# A nanobody against a helix and loop of an Actinomycetota endonuclease

The site on this Actinomycetota endonuclease poses a mixed chemical problem. A short helix offers small hydrophobic patches between charged side chains, while the adjoining loop presents acidic groups and backbone that need hydrogen-bond partners once water is displaced. All structures here are computed, and every outcome is a prediction drawn from the modeled interface, not a measurement.

Target: MAEILARDGAECIWCRRPIDVGLVEATTEHLVPRIKGGPSIIENEVAACRRCNGQRGHVTPAEWIDECERRGWEPNRTAVIAALRRLETAFAERGGMRRIRPYVASQLRRLTKHERKN

Starting nanobody, numbered sequentially along the chain: QVQLVESGGGSVQAGGSLRLSCAASGRTSSIPNMAWFRQAPGKERENVAVIWLRLGLTYYAESVKGRFTISRDNAKNTVYLQMNSLKPEDTAVYYCAASSSSGIRVTDPNSFDYWGQGTQVTVSS

Here is the predicted structure of the unmutated complex.
Amino acid sequence: MAEILARDGAECIWCRRPIDVGLVEATTEHLVPRIKGGPSIIENEVAACRRCNGQRGHVTPAEWIDECERRGWEPNRTAVIAALRRLETAFAERGGMRRIRPYVASQLRRLTKHERKN
Amino acid sequence: QVQLVESGGGSVQAGGSLRLSCAASGRTSSIPNMAWFRQAPGKERENVAVIWLRLGLTYYAESVKGRFTISRDNAKNTVYLQMNSLKPEDTAVYYCAASSSSGIRVTDPNSFDYWGQGTQVTVSS
Repeated sequence: MAEILARDGAECIWCRRPIDVGLVEATTEHLVPRIKGGPSIIENEVAACRRCNGQRGHVTPAEWIDECERRGWEPNRTAVIAALRRLETAFAERGGMRRIRPYVASQLRRLTKHERKN
Repeated sequence: QVQLVESGGGSVQAGGSLRLSCAASGRTSSIPNMAWFRQAPGKERENVAVIWLRLGLTYYAESVKGRFTISRDNAKNTVYLQMNSLKPEDTAVYYCAASSSSGIRVTDPNSFDYWGQGTQVTVSS
């Protein structure tokens, strides 16, 4: 937990509510879900409030960002992209994890495809 | 709105210990975290330790893990840095920092609004 908060800041990555002031329950979650092959490494962990962690379930990062925006929230898209890129670096340096490499690449492609036109 | 005053710096032989204190005054009840930073001559200010006051979590830079401990006094608005097994490379000016904002990146000195004056720590070999 402390390393994730130091890396990313003490807010929910999805709804942006602060998690360091005692107003919401803080959790860690796998950015790529364990059931999808997501590894138990810190590069795959993000801070989220209990509500967002529970409501996301196993939805992909890009789909969940779309749902967060539809709800009127402002998910931290930049931090999600950064986390997916850290996972790609971890795959390249450590090898293995072949099952989730296409998942991460697809999510990065989807998340970065529509950022540029402004 | 918040004033921070460090104390406890000084000179010590390598392997020795020092305890720094940071007394906070003013509007301290809304502060979500406090931190210690240090700056050696010719180097950038770097994070040493963080405490998230309401979460009860602590964070340490890798170079000080296992040697330094950040803590708070429950009865006072005071945060401590216990520095054990000191090395010459720990020589620096040590600063206490606080932010009025939540959710900040606590290792970035630019995220902090309030700073103490600094206290010199010198570790001789």

Initially, the nanobody's CDR2 covers the target helix, with W52 against A2, L5 and A6, and Y59 against A2, E3 and A6. Framework K65 forms a salt bridge with target E3. Along the target loop, binder L55 lies on I19 and D20, P32 and R54 on V21, and CDR3 residue S102 on P18.

## The CDR2 face and the CDR3 tip

Trial 1 combines W52→I in CDR2 with G103→I in CDR3, and predicted affinity decreases sharply. The tryptophan had covered the target helix, and the glycine backbone had hydrogen-bonded to target D20. The variant has no reliable placement, so lost aromatic surface and added bulk in CDR3 remain inseparable suspects.

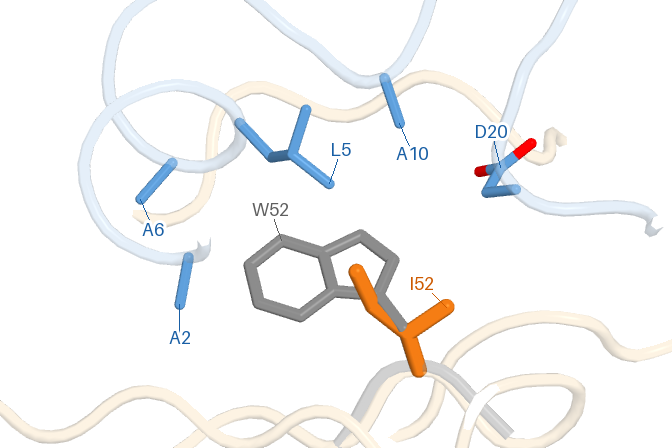
W52→I laid onto the earlier pose, with the old side chain gray, the new one orange, and target A2, L5, A6, A10 and D20 blue. Dashes in these pictures mark polar contacts in a single prediction; the text follows the consensus of the predictions, so the two can differ.

Trial 2, Y59→R with G103→Y, also ranks far lower. It exchanges a ring on the target helix for a flexible charge and puts a ring where glycine approached target D20. The model cannot place this variant with confidence, and either mutation could be responsible.

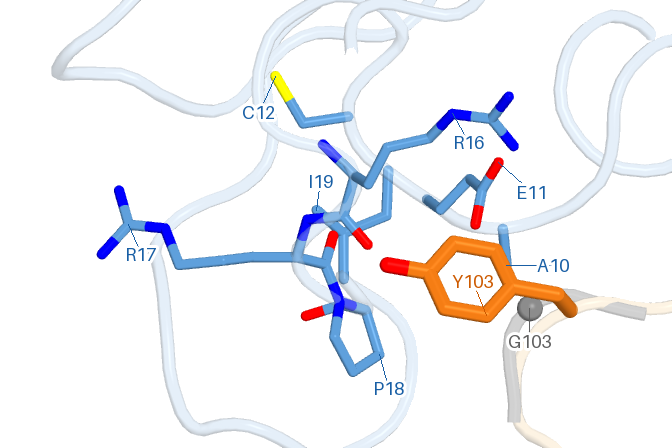
G103→Y laid onto the earlier pose, near target A10, E11, R16 and P18.

Trial 3 makes T58→P in CDR2 and leaves predicted affinity essentially unchanged. Threonine and proline alike only graze target A2, so the position seems to contribute little directly. The starting design remains the running best.

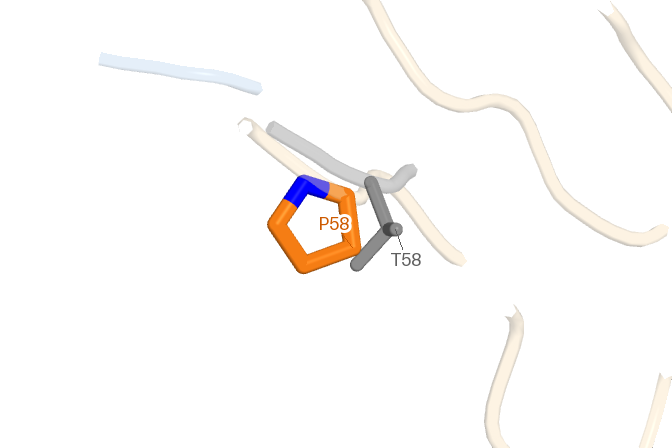
T58→P, with no target residue close enough to be drawn.

## CDR3 along the target loop

In trial 4, I104→H and T107→I together are expected to enhance affinity, and both are carried forward. Old and new side chains only brush the target, near G9 and A6 respectively. The clearer change is nearby: binder S102 gains packing and a backbone-to-backbone hydrogen bond with target A10, and bonds to target D20 as G103 lets go. The pair may reseat CDR3, though neither mutation can be credited alone.

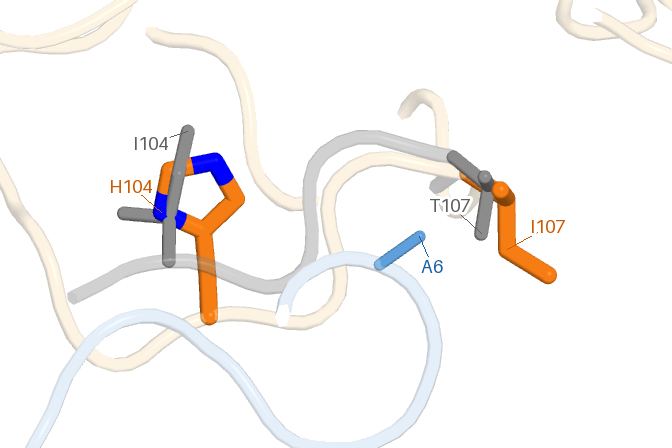
I104→H and T107→I, with target A6.

Trial 5, S102→N, is strongly disfavored by the calculation. Asparagine still rests on target P18 but gives up serine's hydrogen bonds to target A10 and D20. Although polar, it is probably too large to let the backbone sit as close.

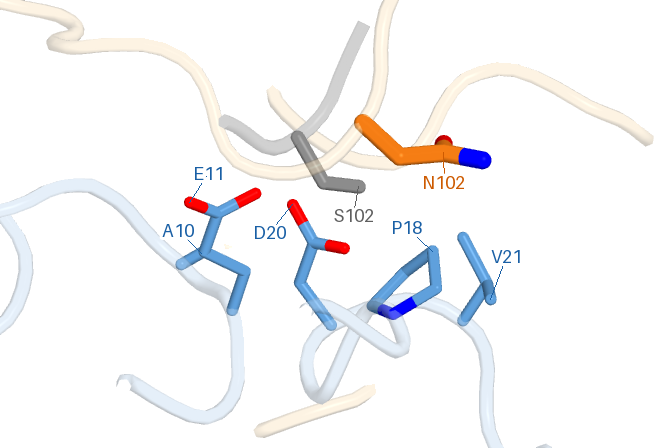
S102→N among target A10, E11, P18, D20 and V21.

With G103→A, trial 6 ranks level with the running best and is not kept. Glycine here only skims target D8, G9 and E11, whereas alanine packs against E11. A methyl group apparently fits in this arrangement, without evident benefit.

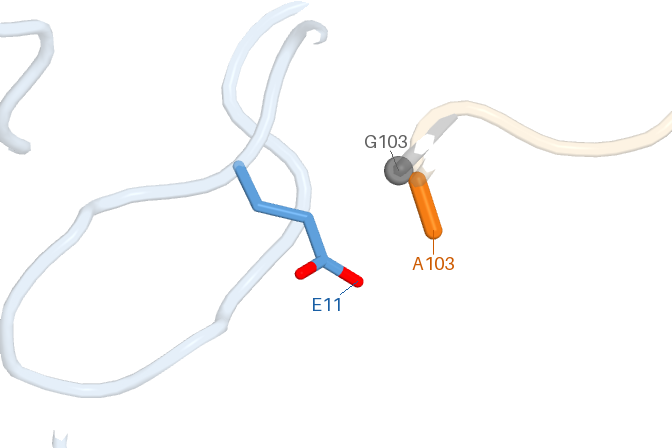
G103→A beside target E11.

Trial 7 introduces S102→R, which is expected to reduce affinity greatly. Arginine might seem suited to an acidic loop, yet it keeps only the packing on target P18 and loses the bonds to A10 and D20. Space appears to matter more than charge here.

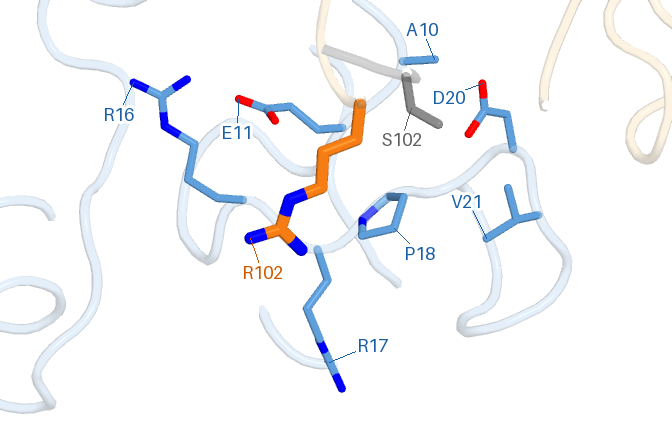
S102→R near target A10, E11, P18 and D20.

## Around target D20 and the helix

For L55→Y in CDR2, trial 8, predicted affinity falls steeply. Leucine had packed against target D20, and the tyrosine variant finds no dependable binding mode. The longer, rigid ring may crowd this part of the site.

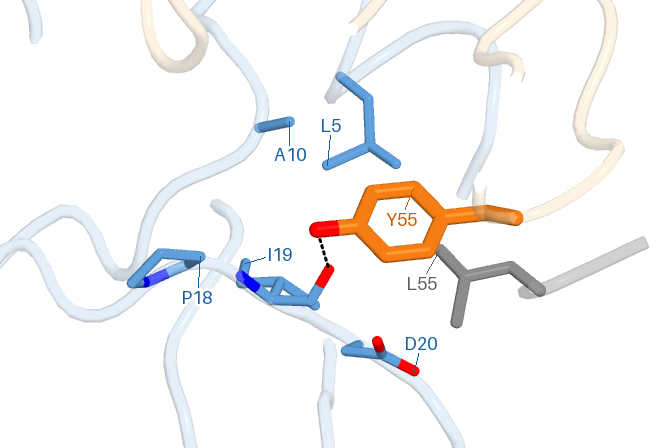
L55→Y near target L5, A10, P18, I19 and D20.

Trial 9, S102→I, ranks far below the running best. Serine had hydrogen-bonded to target A10 and D20, but with isoleucine the complex becomes uncertain altogether. A branched side chain plausibly worsens the crowding inferred for asparagine and arginine.

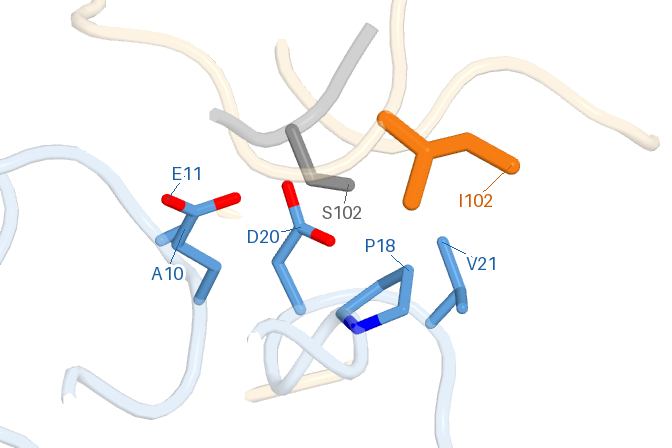
S102→I among target A10, E11, P18, D20 and V21.

Trial 10 pairs L57→A with Y59→K, and the calculation heavily disfavors it. Leucine had covered target M1 and A2, and tyrosine E3 and A6. No convincing pose emerges. Both mutations remove packing surface, which a possible attraction between lysine and target E3 seemingly cannot replace.

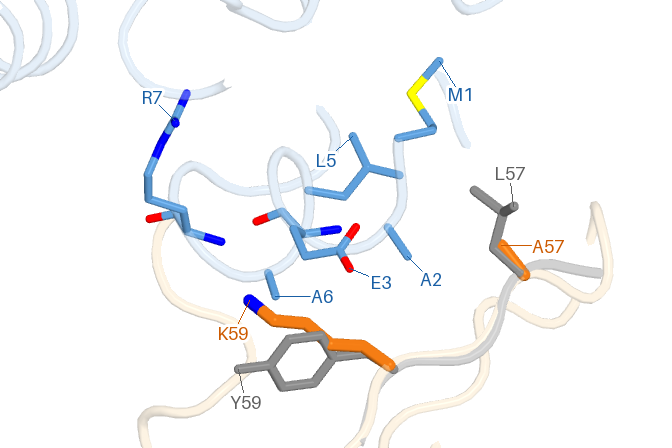
L57→A and Y59→K laid onto the earlier pose, along target M1, A2, E3 and A6.

Trial 11 makes S102→G, and predicted affinity increases, giving a new running best. Glycine surrenders serine's bonds and only lightly touches target P18, D20 and V21, while binder V106 leaves target A6. However, the G103 backbone now hydrogen-bonds to the target's A10 backbone and to D20, and binder N33 also bonds to D20. Removing the side chain probably lets the neighboring backbone settle against the target loop.

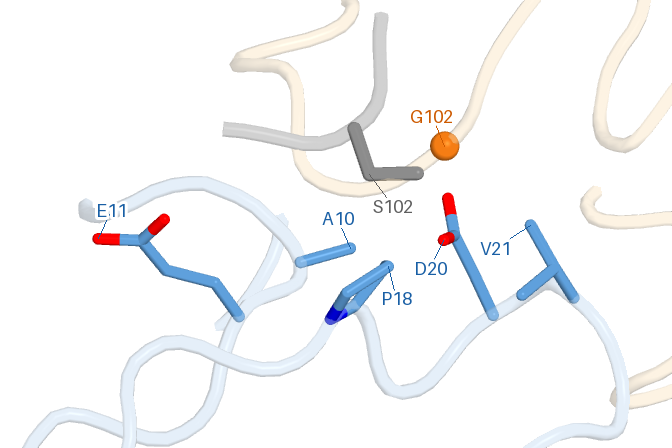
S102→G near target A10, E11, P18, D20 and V21.

Trial 12, G103→R, ranks much lower. Arginine packs on target E11, but glycine's backbone bonds to A10 and D20 disappear. So do the bonds from binder H104 to target A10, R105 to A6, and N33 to D20. Binder G102 picks up A10 instead, suggesting that the long side chain shifts CDR3 out of register.

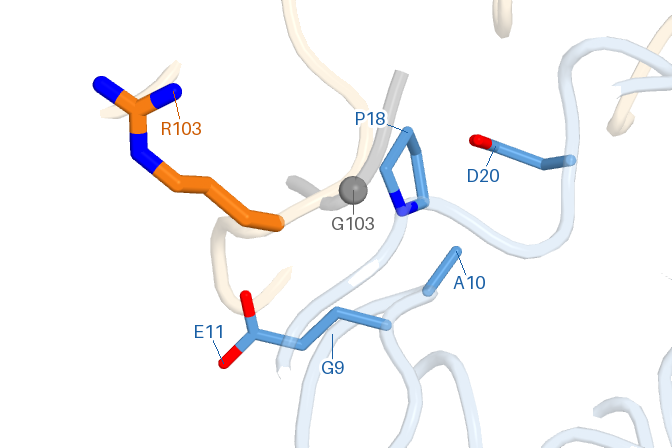
G103→R beside target G9, A10, E11, P18 and D20.

W52→H and Y59→R, in trial 13, are expected to reduce affinity substantially. Both aromatics had lain on the target helix, with W52 also reaching D20. Their more polar replacements yield no trustworthy placement, consistent with a need for broad packing surfaces, though the individual costs are unknown.

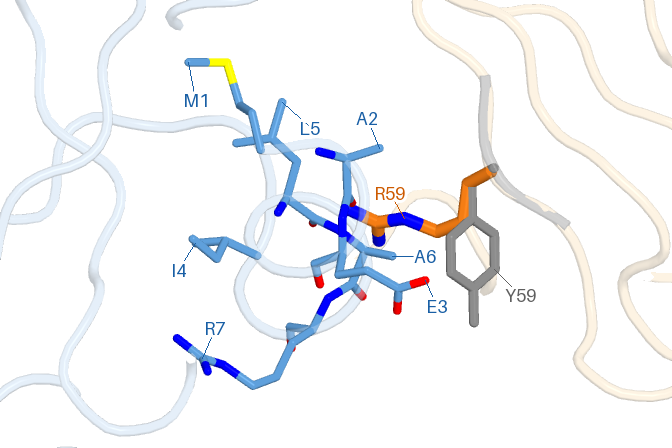
Y59→R laid onto the earlier pose, near target A2, E3, A6 and R7.

## CDR3 from tip to base

Trial 14 combines G102→D with R105→L, and predicted affinity drops markedly. Binder R105 had packed on target R7 and hydrogen-bonded to the backbone of A6 and R7. Leucine has no side-chain donor, and aspartate brings bulk and negative charge near target D20. Either could explain why the pose is unresolved.

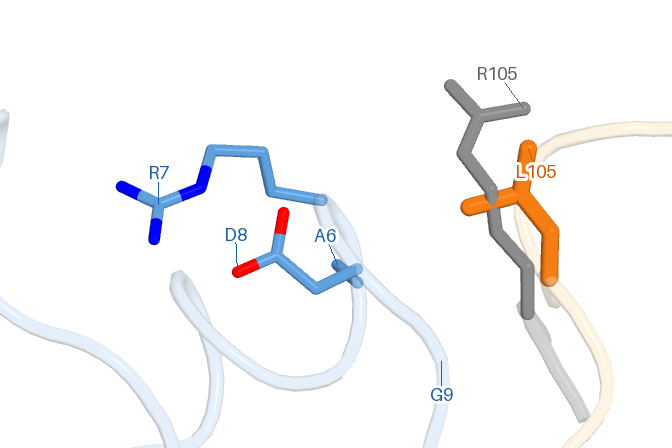
R105→L beside target A6, R7, D8 and G9.

Trial 15, F112→L near the base of CDR3, is favored by the calculation and joins the running best. Neither residue touches the target consistently, and binder P32 and N33 lose their respective contacts with target V21 and D20. The contacts do not explain this gain.

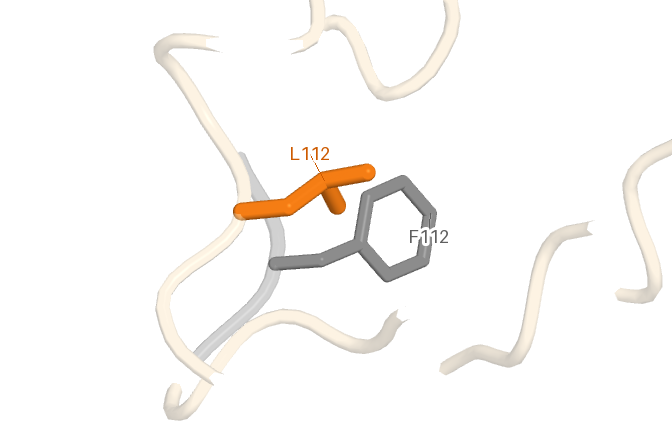
F112→L, with no target residue near enough to be shown.

G103→Q, trial 16, ranks far lower. Glutamine hydrogen-bonds to target E11 and the R16 backbone, but forfeits glycine's bonds to A10 and D20. As with arginine, binder G102 takes up target A10, while H104 loses A10 and R105 loses A6. The new side-chain bonds seem a poor exchange for the backbone pairing.

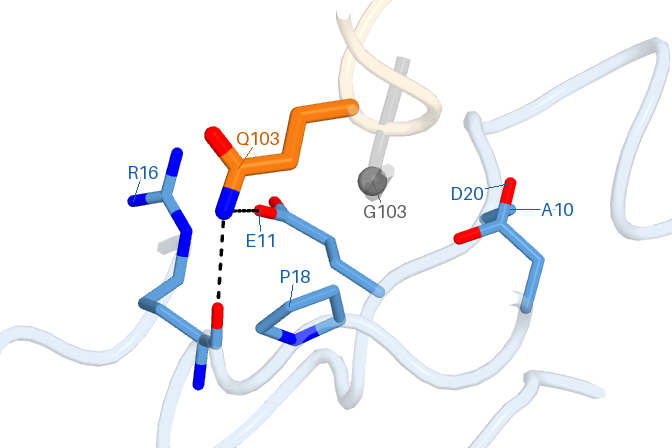
G103→Q among target A10, E11, R16, P18 and D20.

In trial 17, R105→W with I107→F brings a large decrease in predicted affinity. Tryptophan keeps the bond to the target's A6 backbone but loses R7, and phenylalanine packs on A6 as isoleucine did. Binder G103 and H104 both lose their backbone bonds to target A10, so one or both rings may displace CDR3.

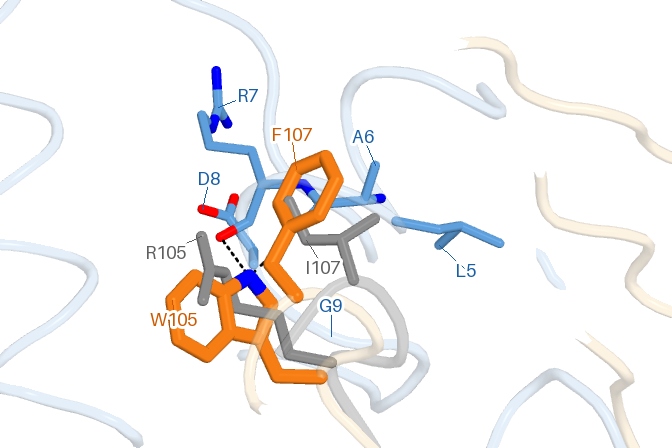
R105→W and I107→F near target L5, A6, R7, D8 and G9.

## What this target wants

The overall best design comes from trial 15 and carries S102→G, I104→H, T107→I and F112→L. It ranks far above the start, with a confidently predicted interface.

Final nanobody: QVQLVESGGGSVQAGGSLRLSCAASGRTSSIPNMAWFRQAPGKERENVAVIWLRLGLTYYAESVKGRFTISRDNAKNTVYLQMNSLKPEDTAVYYCAASSSGGHRVIDPNSLDYWGQGTQVTVSS

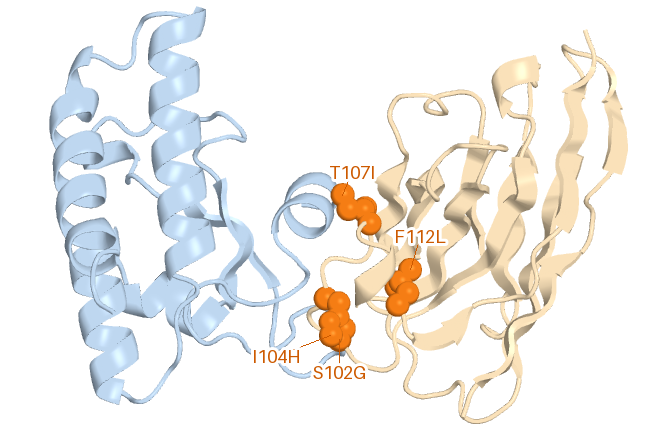
The final complex, with the target pale blue, the binder pale orange, and side chains that differ from the start as orange spheres.

On the target helix, the predictions favor broad packing from CDR2: aromatics at binder positions 52 and 59 and leucine at 57, with K65 paired to target E3. The evidence for those CDR2 choices comes from paired mutations. Beside target D20, leucine at 55 is preferred to tyrosine.

Along the target loop, they favor close backbone contact. Glycine at binder position 102 appears to let G103 and H104 pair with target A10, with G103 also bonding to D20. Binder R105 bonds to the backbone at the end of the target helix, and I107 covers target A6. Leucine is favored at 112 for reasons that remain unclear.

The calculations argue against anything larger than serine at 102, long or bulky side chains at 103, large rings at 105 and 107 together, and trading CDR2's packing surfaces for smaller or charged groups.